Target, an HTH LuxR-type domain-containing protein from Anaerolineaceae: MTQSCLQTTHRNSTLSPAKKTTLTRRQYQCLQLTAAGLTANAIAHRLEISERMVRAHLRDARLRLDARSTAEAVYLALKQNLLE

Starting design, an antibody Fv: VH: QVQLVQSGAEVKKPGESVKVSCKASGYTFTFYEMHWVRQAPGQGLEWMGWIIPEDDATQYNEKFKGRVTITADKSTSTAYMELSSLRSEDTAVYYCARLSIALDYWGQGTTVTVSS VL: DIQMTQSPSSLSASVGDRVTITCKASQNIFKFLAWYQQKPGKAPKLLISSATRLQSGVPSRFSGSGSGTDFTLTISSLQPEDFATYFCQQELGQRLTFGQGTKVEIK

Backbone model:
Amino acid sequence: MTQSCLQTTHRNSTLSPAKKTTLTRRQYQCLQLTAAGLTANAIAHRLEISERMVRAHLRDARLRLDARSTAEAVYLALKQNLLE
Amino acid sequence: QVQLVQSGAEVKKPGESVKVSCKASGYTFTFYEMHWVRQAPGQGLEWMGWIIPEDDATQYNEKFKGRVTITADKSTSTAYMELSSLRSEDTAVYYCARLSIALDYWGQGTTVTVSS
Amino acid sequence: DIQMTQSPSSLSASVGDRVTITCKASQNIFKFLAWYQQKPGKAPKLLISSATRLQSGVPSRFSGSGSGTDFTLTISSLQPEDFATYFCQQELGQRLTFGQGTKVEIK
Repeated sequence: MTQSCLQTTHRNSTLSPAKKTTLTRRQYQCLQLTAAGLTANAIAHRLEISERMVRAHLRDARLRLDARSTAEAVYLALKQNLLE
Repeated sequence: QVQLVQSGAEVKKPGESVKVSCKASGYTFTFYEMHWVRQAPGQGLEWMGWIIPEDDATQYNEKFKGRVTITADKSTSTAYMELSSLRSEDTAVYYCARLSIALDYWGQGTTVTVSS
Repeated sequence: DIQMTQSPSSLSASVGDRVTITCKASQNIFKFLAWYQQKPGKAPKLLISSATRLQSGVPSRFSGSGSGTDFTLTISSLQPEDFATYFCQQELGQRLTFGQGTKVEIK
């Protein structure tokens, strides 16, 4: 009885993040530079894109990682071996 | 299985144009940049440009500015590179390559020969 | 644009040798650096991304190191199938650039 409840929860893994944990190049770069301590403005300068675009990439990275904050996104990405 | 399959070899005369296709399969085409890289005989790799298929944003190597156009057809998951006003120096193998973190999958290459 | 300078341009080595190839960026590219292997008549093959991350299926004798402007690809014990041309490439800018390549030949 207890095992079936846990297995049912785990079997909803068709909603797993395998597809959602694939970061785009810009999502990866923005998150990696955030982990290196750069602000959104500094990232925008280095990547030659607008600060608005940096914030959009970080938001999309959070959504793909199912993270509630950019700090959590960095943590989850490191745990999933998506960052250095 | 990610695959990038390019169109066949082309023989052109100076002044003509060439359009190379790159059909992608095995992944979500709109999630990744598609890059074009060429290699003249005995030479290194030369980046030509990229496209983001989701919104058709492009960036080009300024060496080719005005002569190169990169496009994508989302309905067929196919990227195209067109090089106009061909010169003998444009004789090369042209590759498409998908960018994830790096250029992780490459097409087989398309040989374009420009001779008078 | 970010210039990438490889050295040496070519080298001769024997099976079993330790081979070191360097790549220098004209500005800080953090860890946004990839290494590729190319054999004659073939497309390049990704070996290492993010300066140090070995691609799946690439033998562990390959390793990458460095950050900032100075990067190294090392082959700890050269094998017959490793005679090829190697390219570094910066991944940071909107416009990608490759190093000029390093040809590794049989001595």

HC and LC denote the antibody's heavy and light chains, each numbered sequentially rather than by an antibody convention. All structures and binding changes here are computed, and none has been checked by measurement.

The site centres on a target helix bearing Arg25, Tyr28, Gln29, Gln32 and Leu33. At the start, LC Phe32 lies against this helix, HC Glu33 forms a salt bridge with target Arg25, and the CDR-L3 backbone hydrogen-bonds to target Arg25 and Gln29. On one flank, CDR-L1 reaches target Leu38 and Arg46. On another, CDR-L2 meets the target's C-terminal tail, Asn81 to Glu84. CDR-H1 rests on target Thr22 and Arg64.

## Candidate 1: LC 28 and 92

LC Asn28Trp and LC Leu92Ile together give a large predicted gain over the starting design. In CDR-L1, the asparagine only grazes target Arg46, whereas the tryptophan packs against it. An indole ring offers a broad face to an arginine side chain, which may explain part of the gain.

In CDR-L3, the backbone hydrogen bond from LC 92 moves from target Gln29 to Arg26, and the isoleucine rests on target Leu47. Nearby, LC Phe30 leaves target Leu38 and Arg46 for Gln32. This comparison cannot divide the credit between the swaps. Both are kept, and this design becomes the incumbent, the best so far.

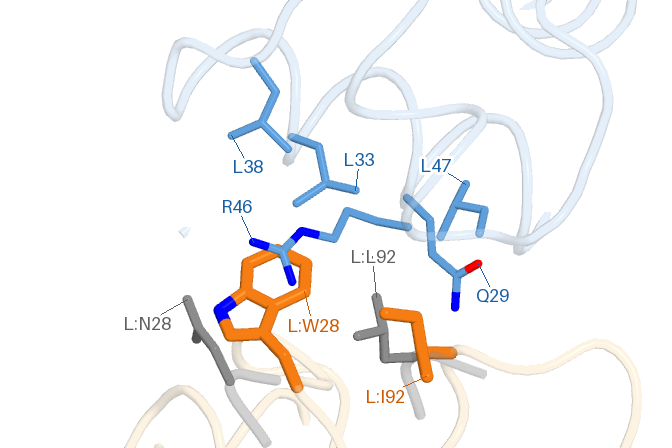
LC Asn28Trp and Leu92Ile near target Gln29, Arg46 and Leu47, with old side chains in gray, new ones in orange and target residues in blue. The close-ups each come from a single predicted structure, whose polar contacts are dashed; the text counts only contacts that most of the models share.

## Candidate 2: LC 30 and 32

With LC Phe30Thr and LC Phe32Pro, computed binding goes down sharply. In the incumbent, these CDR-L1 rings cover much of the central helix: LC Phe30 lies on target Gln32, Leu33 and Ala36, and LC Phe32 on target Tyr28, Gln29, Gln32 and Leu33. Neither replacement holds a steady contact, and the antibody adopts a different pose. The small side chains probably leave too much of the helix uncovered, and proline may also distort the loop. Both swaps are dropped.

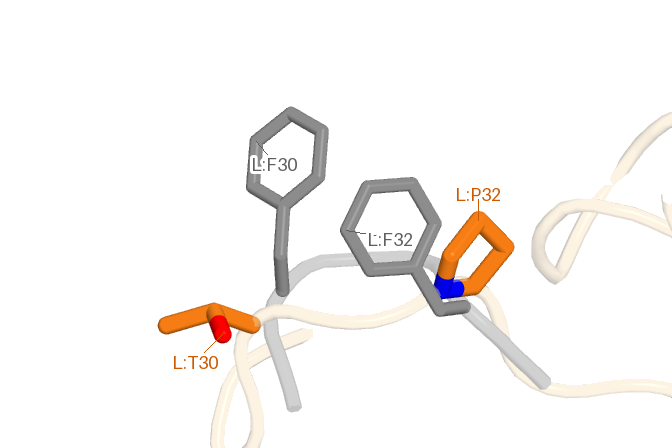
LC Phe30Thr and Phe32Pro, with the old binder laid onto the new pose and no target residue near enough to draw.

## Candidate 3: LC 32

LC Phe32Leu is predicted to destabilize the complex severely. The phenylalanine spans target Tyr28, Gln29, Gln32 and Leu33, but with leucine the complex cannot be placed reliably, so there are no new contacts to read. Hydrophobicity alone appears insufficient here, and the size and flat shape of the phenyl ring likely matter. The incumbent stays.

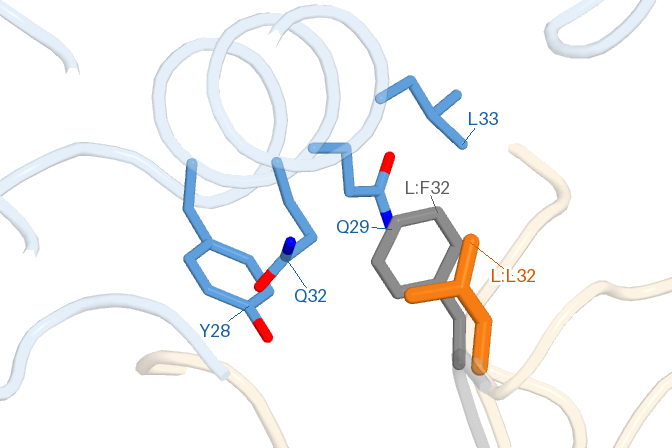
LC Phe32Leu, laid onto the earlier design's pose beside target Tyr28, Gln29, Gln32 and Leu33.

## Candidate 4: LC 53 and 92

Pairing LC Arg53Ser with LC Ile92Leu brings a predicted loss. LC Arg53, in CDR-L2, grips the target's tail. It packs on Asn81, hydrogen-bonds to the backbone of Asn81 and Leu83, and forms a salt bridge with Glu84. Serine manages only a hydrogen bond to target Glu84.

At LC 92, leucine keeps the backbone bond to target Arg26 and the packing on Leu47. The contacts therefore point to the missing arginine, though the pair does not isolate it. Neither swap is carried forward.

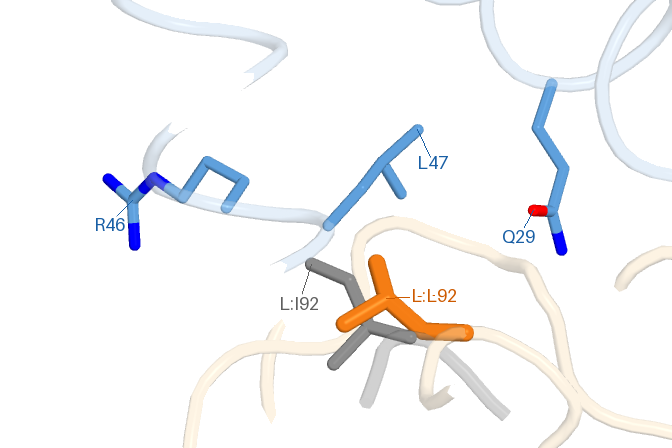
LC Ile92Leu beside target Gln29, Arg46 and Leu47.

## Candidate 5: LC 53

Computed binding goes down with LC Arg53Gln. Glutamine leans on target Glu84 but lacks arginine's salt bridge and its bonds to the backbone of target Asn81 and Leu83. LC Kabat-independent neighbours respond too: LC Lys31 picks up a salt bridge to target Glu84, while LC Ser50 loses its packing there. Farther away, HC Tyr32 comes off target Thr22.

The substitute salt bridge does not make up the difference. This suggests that arginine's value lies in engaging the tail's backbone and its negative charge at once. LC Arg53 is retained.

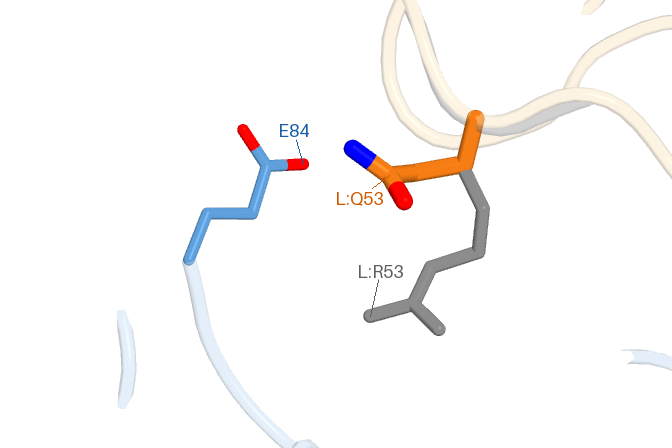
LC Arg53Gln near target Glu84, with the old binder laid onto the new pose.

## Candidate 6: HC 54 and 99

HC Glu54Tyr and HC Leu99Ile are together predicted to stabilize the complex. At HC 54, in CDR-H2, neither residue has a steady target contact. At HC 99, in CDR-H3, leucine and isoleucine both pack on target Arg25. The contacts do not explain the gain, and neither swap can be credited alone. Both enter the incumbent.

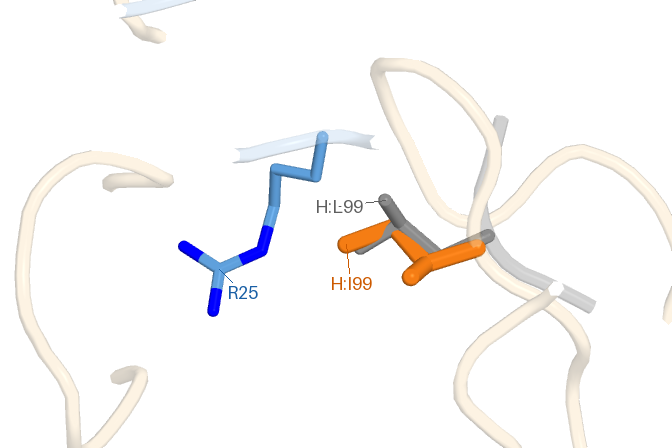
HC Leu99Ile beside target Arg25.

## Candidate 7: LC 28

LC Trp28Asn, a return to the starting residue, produces a large predicted loss. The ring's packing on target Arg46 gives way to a hydrogen bond from the asparagine's backbone. LC Phe30 slips from target Gln32 back to Leu38, and LC Ile92 gains contact with target Arg46.

This single swap shows that the prediction depends strongly on the tryptophan. It probably helps both by covering the arginine and by influencing where LC Phe30 sits. The incumbent keeps it.

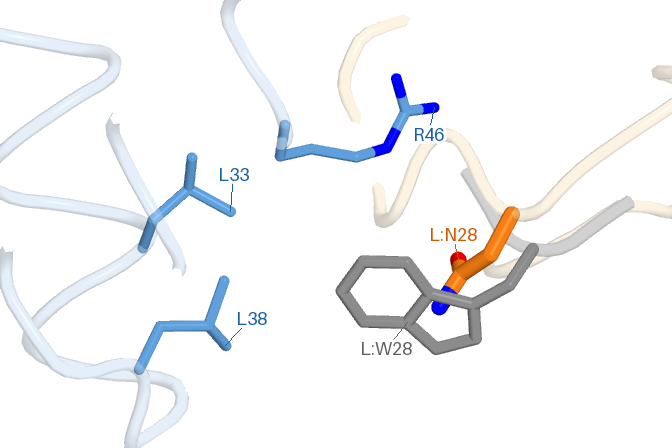
LC Trp28Asn beside target Leu33, Leu38 and Arg46.

## Candidate 8: HC 33 and LC 53

Under HC Glu33Asp and LC Arg53Phe, computed binding drops steeply. Aspartate keeps the charge of HC Glu33 but is a methylene shorter, and the CDR-H1 salt bridge to target Arg25 disappears. Phenylalanine cannot supply the hydrogen bonds or charge of LC Arg53, and merely brushes target Tyr28, Leu83 and Glu84.

The pose moves, and LC Ser50 stops packing on target Glu84. New links from LC Lys31 to target Glu84 and from LC Gln94 to the backbone of target Glu48 do not compensate. Each swap removes a salt bridge, so their shares of the loss are unknown. Both are discarded.

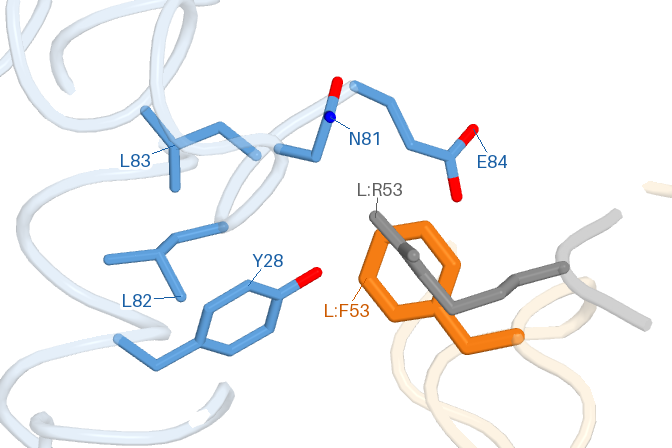
LC Arg53Phe beside target Tyr28 and the tail from Asn81 to Glu84.

## Candidate 9: HC 31 and 32

HC Phe31Asp with HC Tyr32Pro leaves predicted binding about level. In the incumbent, HC Phe31 lies along target Thr22, Leu23 and Thr24, while HC Tyr32 only skims Thr22. The aspartate makes just a glancing contact with target Arg64, and the proline has no steady partner.

Visible packing vanishes at little apparent cost, so this part of CDR-H1 may contribute less than its contacts imply. With no gain to keep, the incumbent stands.

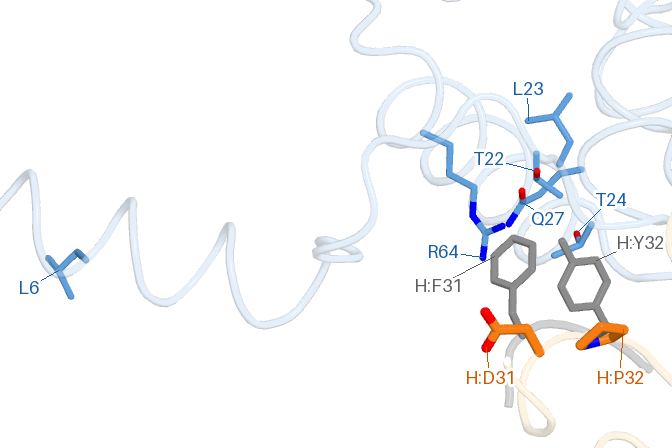
HC Phe31Asp and Tyr32Pro near target Thr22, Leu23, Thr24 and Arg64.

## Candidate 10: LC 92

LC Ile92Leu on its own makes no appreciable difference to computed binding. Either isomer packs on target Leu47 and bonds through its backbone to target Arg26. LC Gln94 also gains a hydrogen bond to the backbone of target Glu48, with no evident benefit.

Although the background has changed, this result supports attributing Candidate 1's gain mainly to LC Asn28Trp and Candidate 4's loss mainly to LC Arg53Ser. Isoleucine remains.

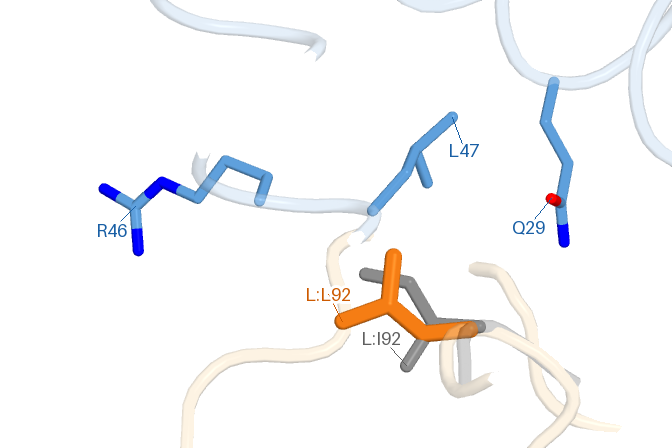
LC Ile92Leu near target Gln29, Arg46 and Leu47.

## Candidate 11: HC 101

Computed binding goes up with HC Ile101Tyr. The CDR-H3 isoleucine packs only on target Tyr28. Tyrosine preserves that contact and extends to target Leu82, packing against it and hydrogen-bonding to its backbone. A longer aromatic side chain with a polar tip seems well suited to bridging the central helix and the tail. The swap joins the incumbent.

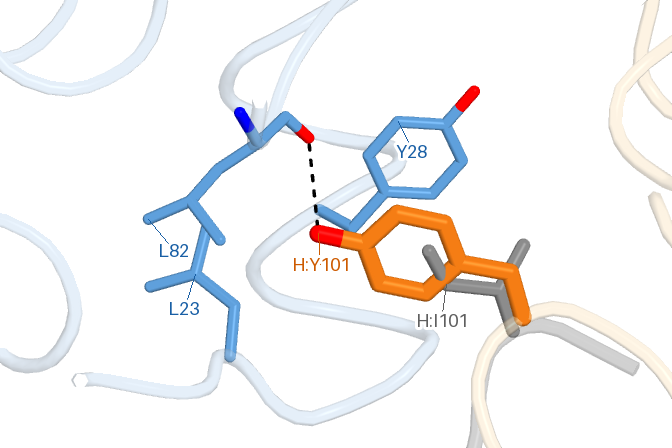
HC Ile101Tyr beside target Leu23, Tyr28 and Leu82.

## Candidate 12: LC 28

LC Trp28Asn, now on the updated incumbent, is predicted to destabilize the complex greatly. Here the tryptophan packs on target Leu33 as well as Arg46. Asparagine offers only a bond from its backbone to target Arg46, and LC Phe30 again moves onto target Leu38. The improved heavy chain evidently cannot stand in for this ring, so the tryptophan stays.

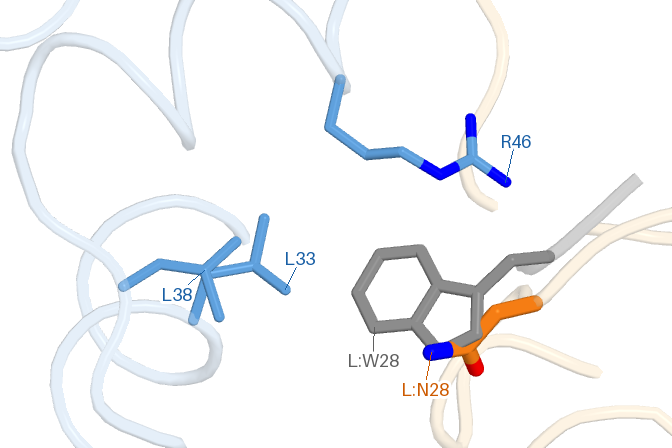
LC Trp28Asn near target Leu33, Leu38 and Arg46.

## Candidate 13: HC 99

A large predicted loss follows HC Ile99Glu. Like isoleucine, glutamate packs on target Arg25, and it adds a salt bridge, but the pose is displaced. That arginine already has an acidic partner in HC Glu33. Another carboxylate may crowd the first or be costly to strip of water, in a spot where nonpolar leucine and isoleucine both fit. The swap is dropped.

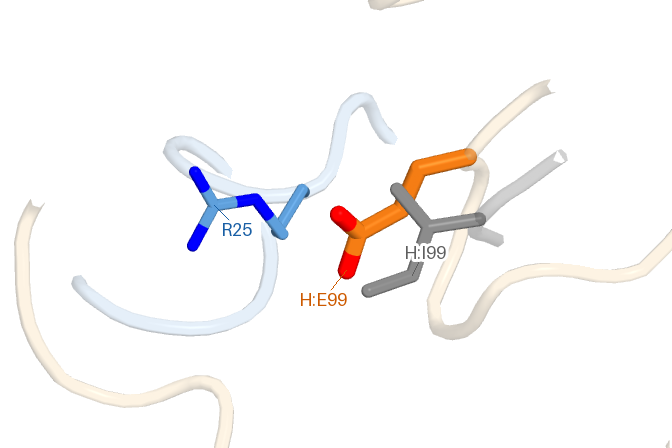
HC Ile99Glu beside target Arg25.

## Candidate 14: LC 32 and 96

LC Phe32Trp combined with LC Leu96Met sends computed binding far down. The tryptophan covers the same target residues as phenylalanine and adds a hydrogen bond to target Tyr28. In CDR-L3, methionine packs on target Arg25, which leucine scarcely reaches.

Contacts around CDR-L2 change, however. LC Ser50 loses its hydrogen bond to target Tyr28 and trades its packing on Glu84 for a hydrogen bond. LC Arg53 releases the backbone of target Asn81, while LC Lys31 packs and forms a salt bridge with target Glu84. The bulkier ring may disturb this network, but the methionine cannot be ruled out as a cause. Neither swap is kept.

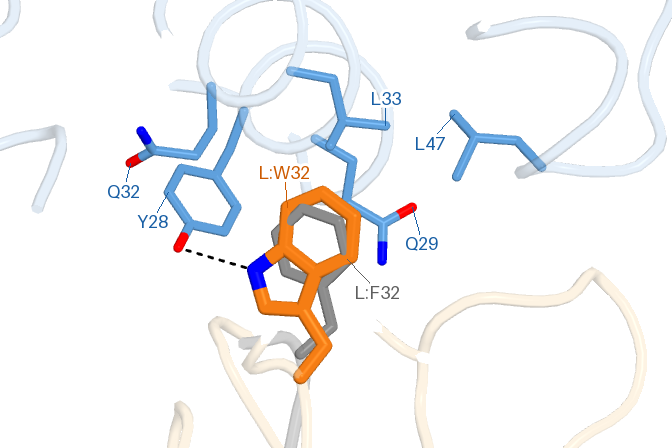
LC Phe32Trp beside target Tyr28, Gln29, Gln32 and Leu33.

## Candidate 15: LC 91

LC Glu91Ser yields a predicted gain. Both residues hydrogen-bond to target Arg25 and Gln29 through the CDR-L3 backbone, so the contacts give no direct explanation. One possibility is that serine preserves those bonds while removing a bulky, charged side chain that has no salt bridge to the target. The swap is carried forward.

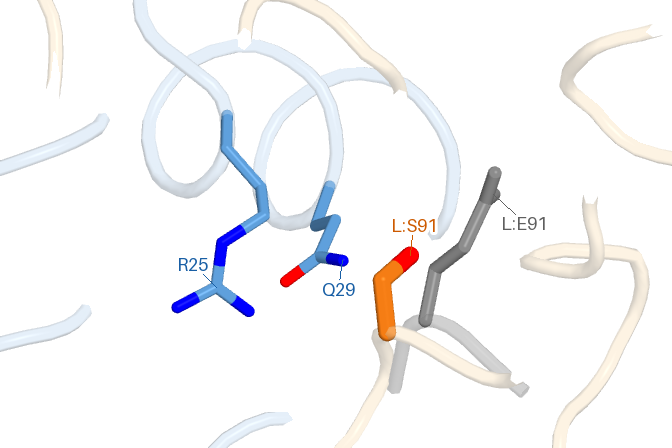
LC Glu91Ser beside target Arg25 and Gln29.

## The resulting design

Candidate 15 is the best design overall, with a large predicted gain over the start and a confidently modelled interface. It carries HC Glu54Tyr, Leu99Ile and Ile101Tyr, and LC Asn28Trp, Glu91Ser and Leu92Ile.

Final sequence: VH: QVQLVQSGAEVKKPGESVKVSCKASGYTFTFYEMHWVRQAPGQGLEWMGWIIPYDDATQYNEKFKGRVTITADKSTSTAYMELSSLRSEDTAVYYCARISYALDYWGQGTTVTVSS VL: DIQMTQSPSSLSASVGDRVTITCKASQWIFKFLAWYQQKPGKAPKLLISSATRLQSGVPSRFSGSGSGTDFTLTISSLQPEDFATYFCQQSIGQRLTFGQGTKVEIK

In this model, CDR-H2 also meets the target's N-terminal segment, with HC Tyr54 on target Leu6 and HC Ile52 and Asp55 on target Ser4. No candidate isolates the value of these contacts.

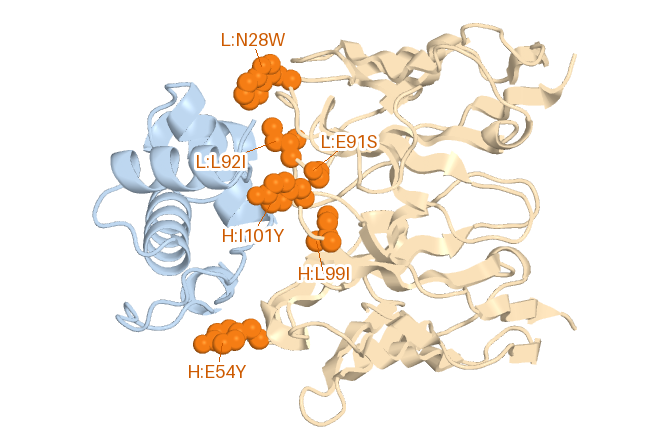
The final complex, with the target in pale blue, the binder in pale orange and the side chains that differ from the start as orange spheres.

## What the target wants

The predictions favor aromatic cover over the central helix and its flank: phenylalanine at LC 32 across target Tyr28 to Leu33, and tryptophan at LC 28 on target Arg46. LC Phe30 extends this cover, though it is never tested alone. At the target's tail, they favor arginine at LC 53, which engages both the backbone and Glu84, and tyrosine at HC 101, which links target Tyr28 to Leu82.

Around target Arg25, the preferred arrangement is a branched nonpolar residue at HC 99, a small serine at LC 91 and the CDR-L3 backbone hydrogen bonds. HC Glu33 supplies the salt bridge, though its only swap comes in a pair. LC 92 accepts leucine or isoleucine, and HC 31 and 32 appear tolerant.

The predictions argue against shrinking the aromatics at LC 28 or 32, replacing LC Arg53 with a neutral residue, or putting glutamate at HC 99. Enlarging LC 32 also looks risky, on the evidence of a paired swap. An added hydrogen bond or salt bridge is no assurance of a predicted gain, especially when the pose or neighbouring contacts move with it.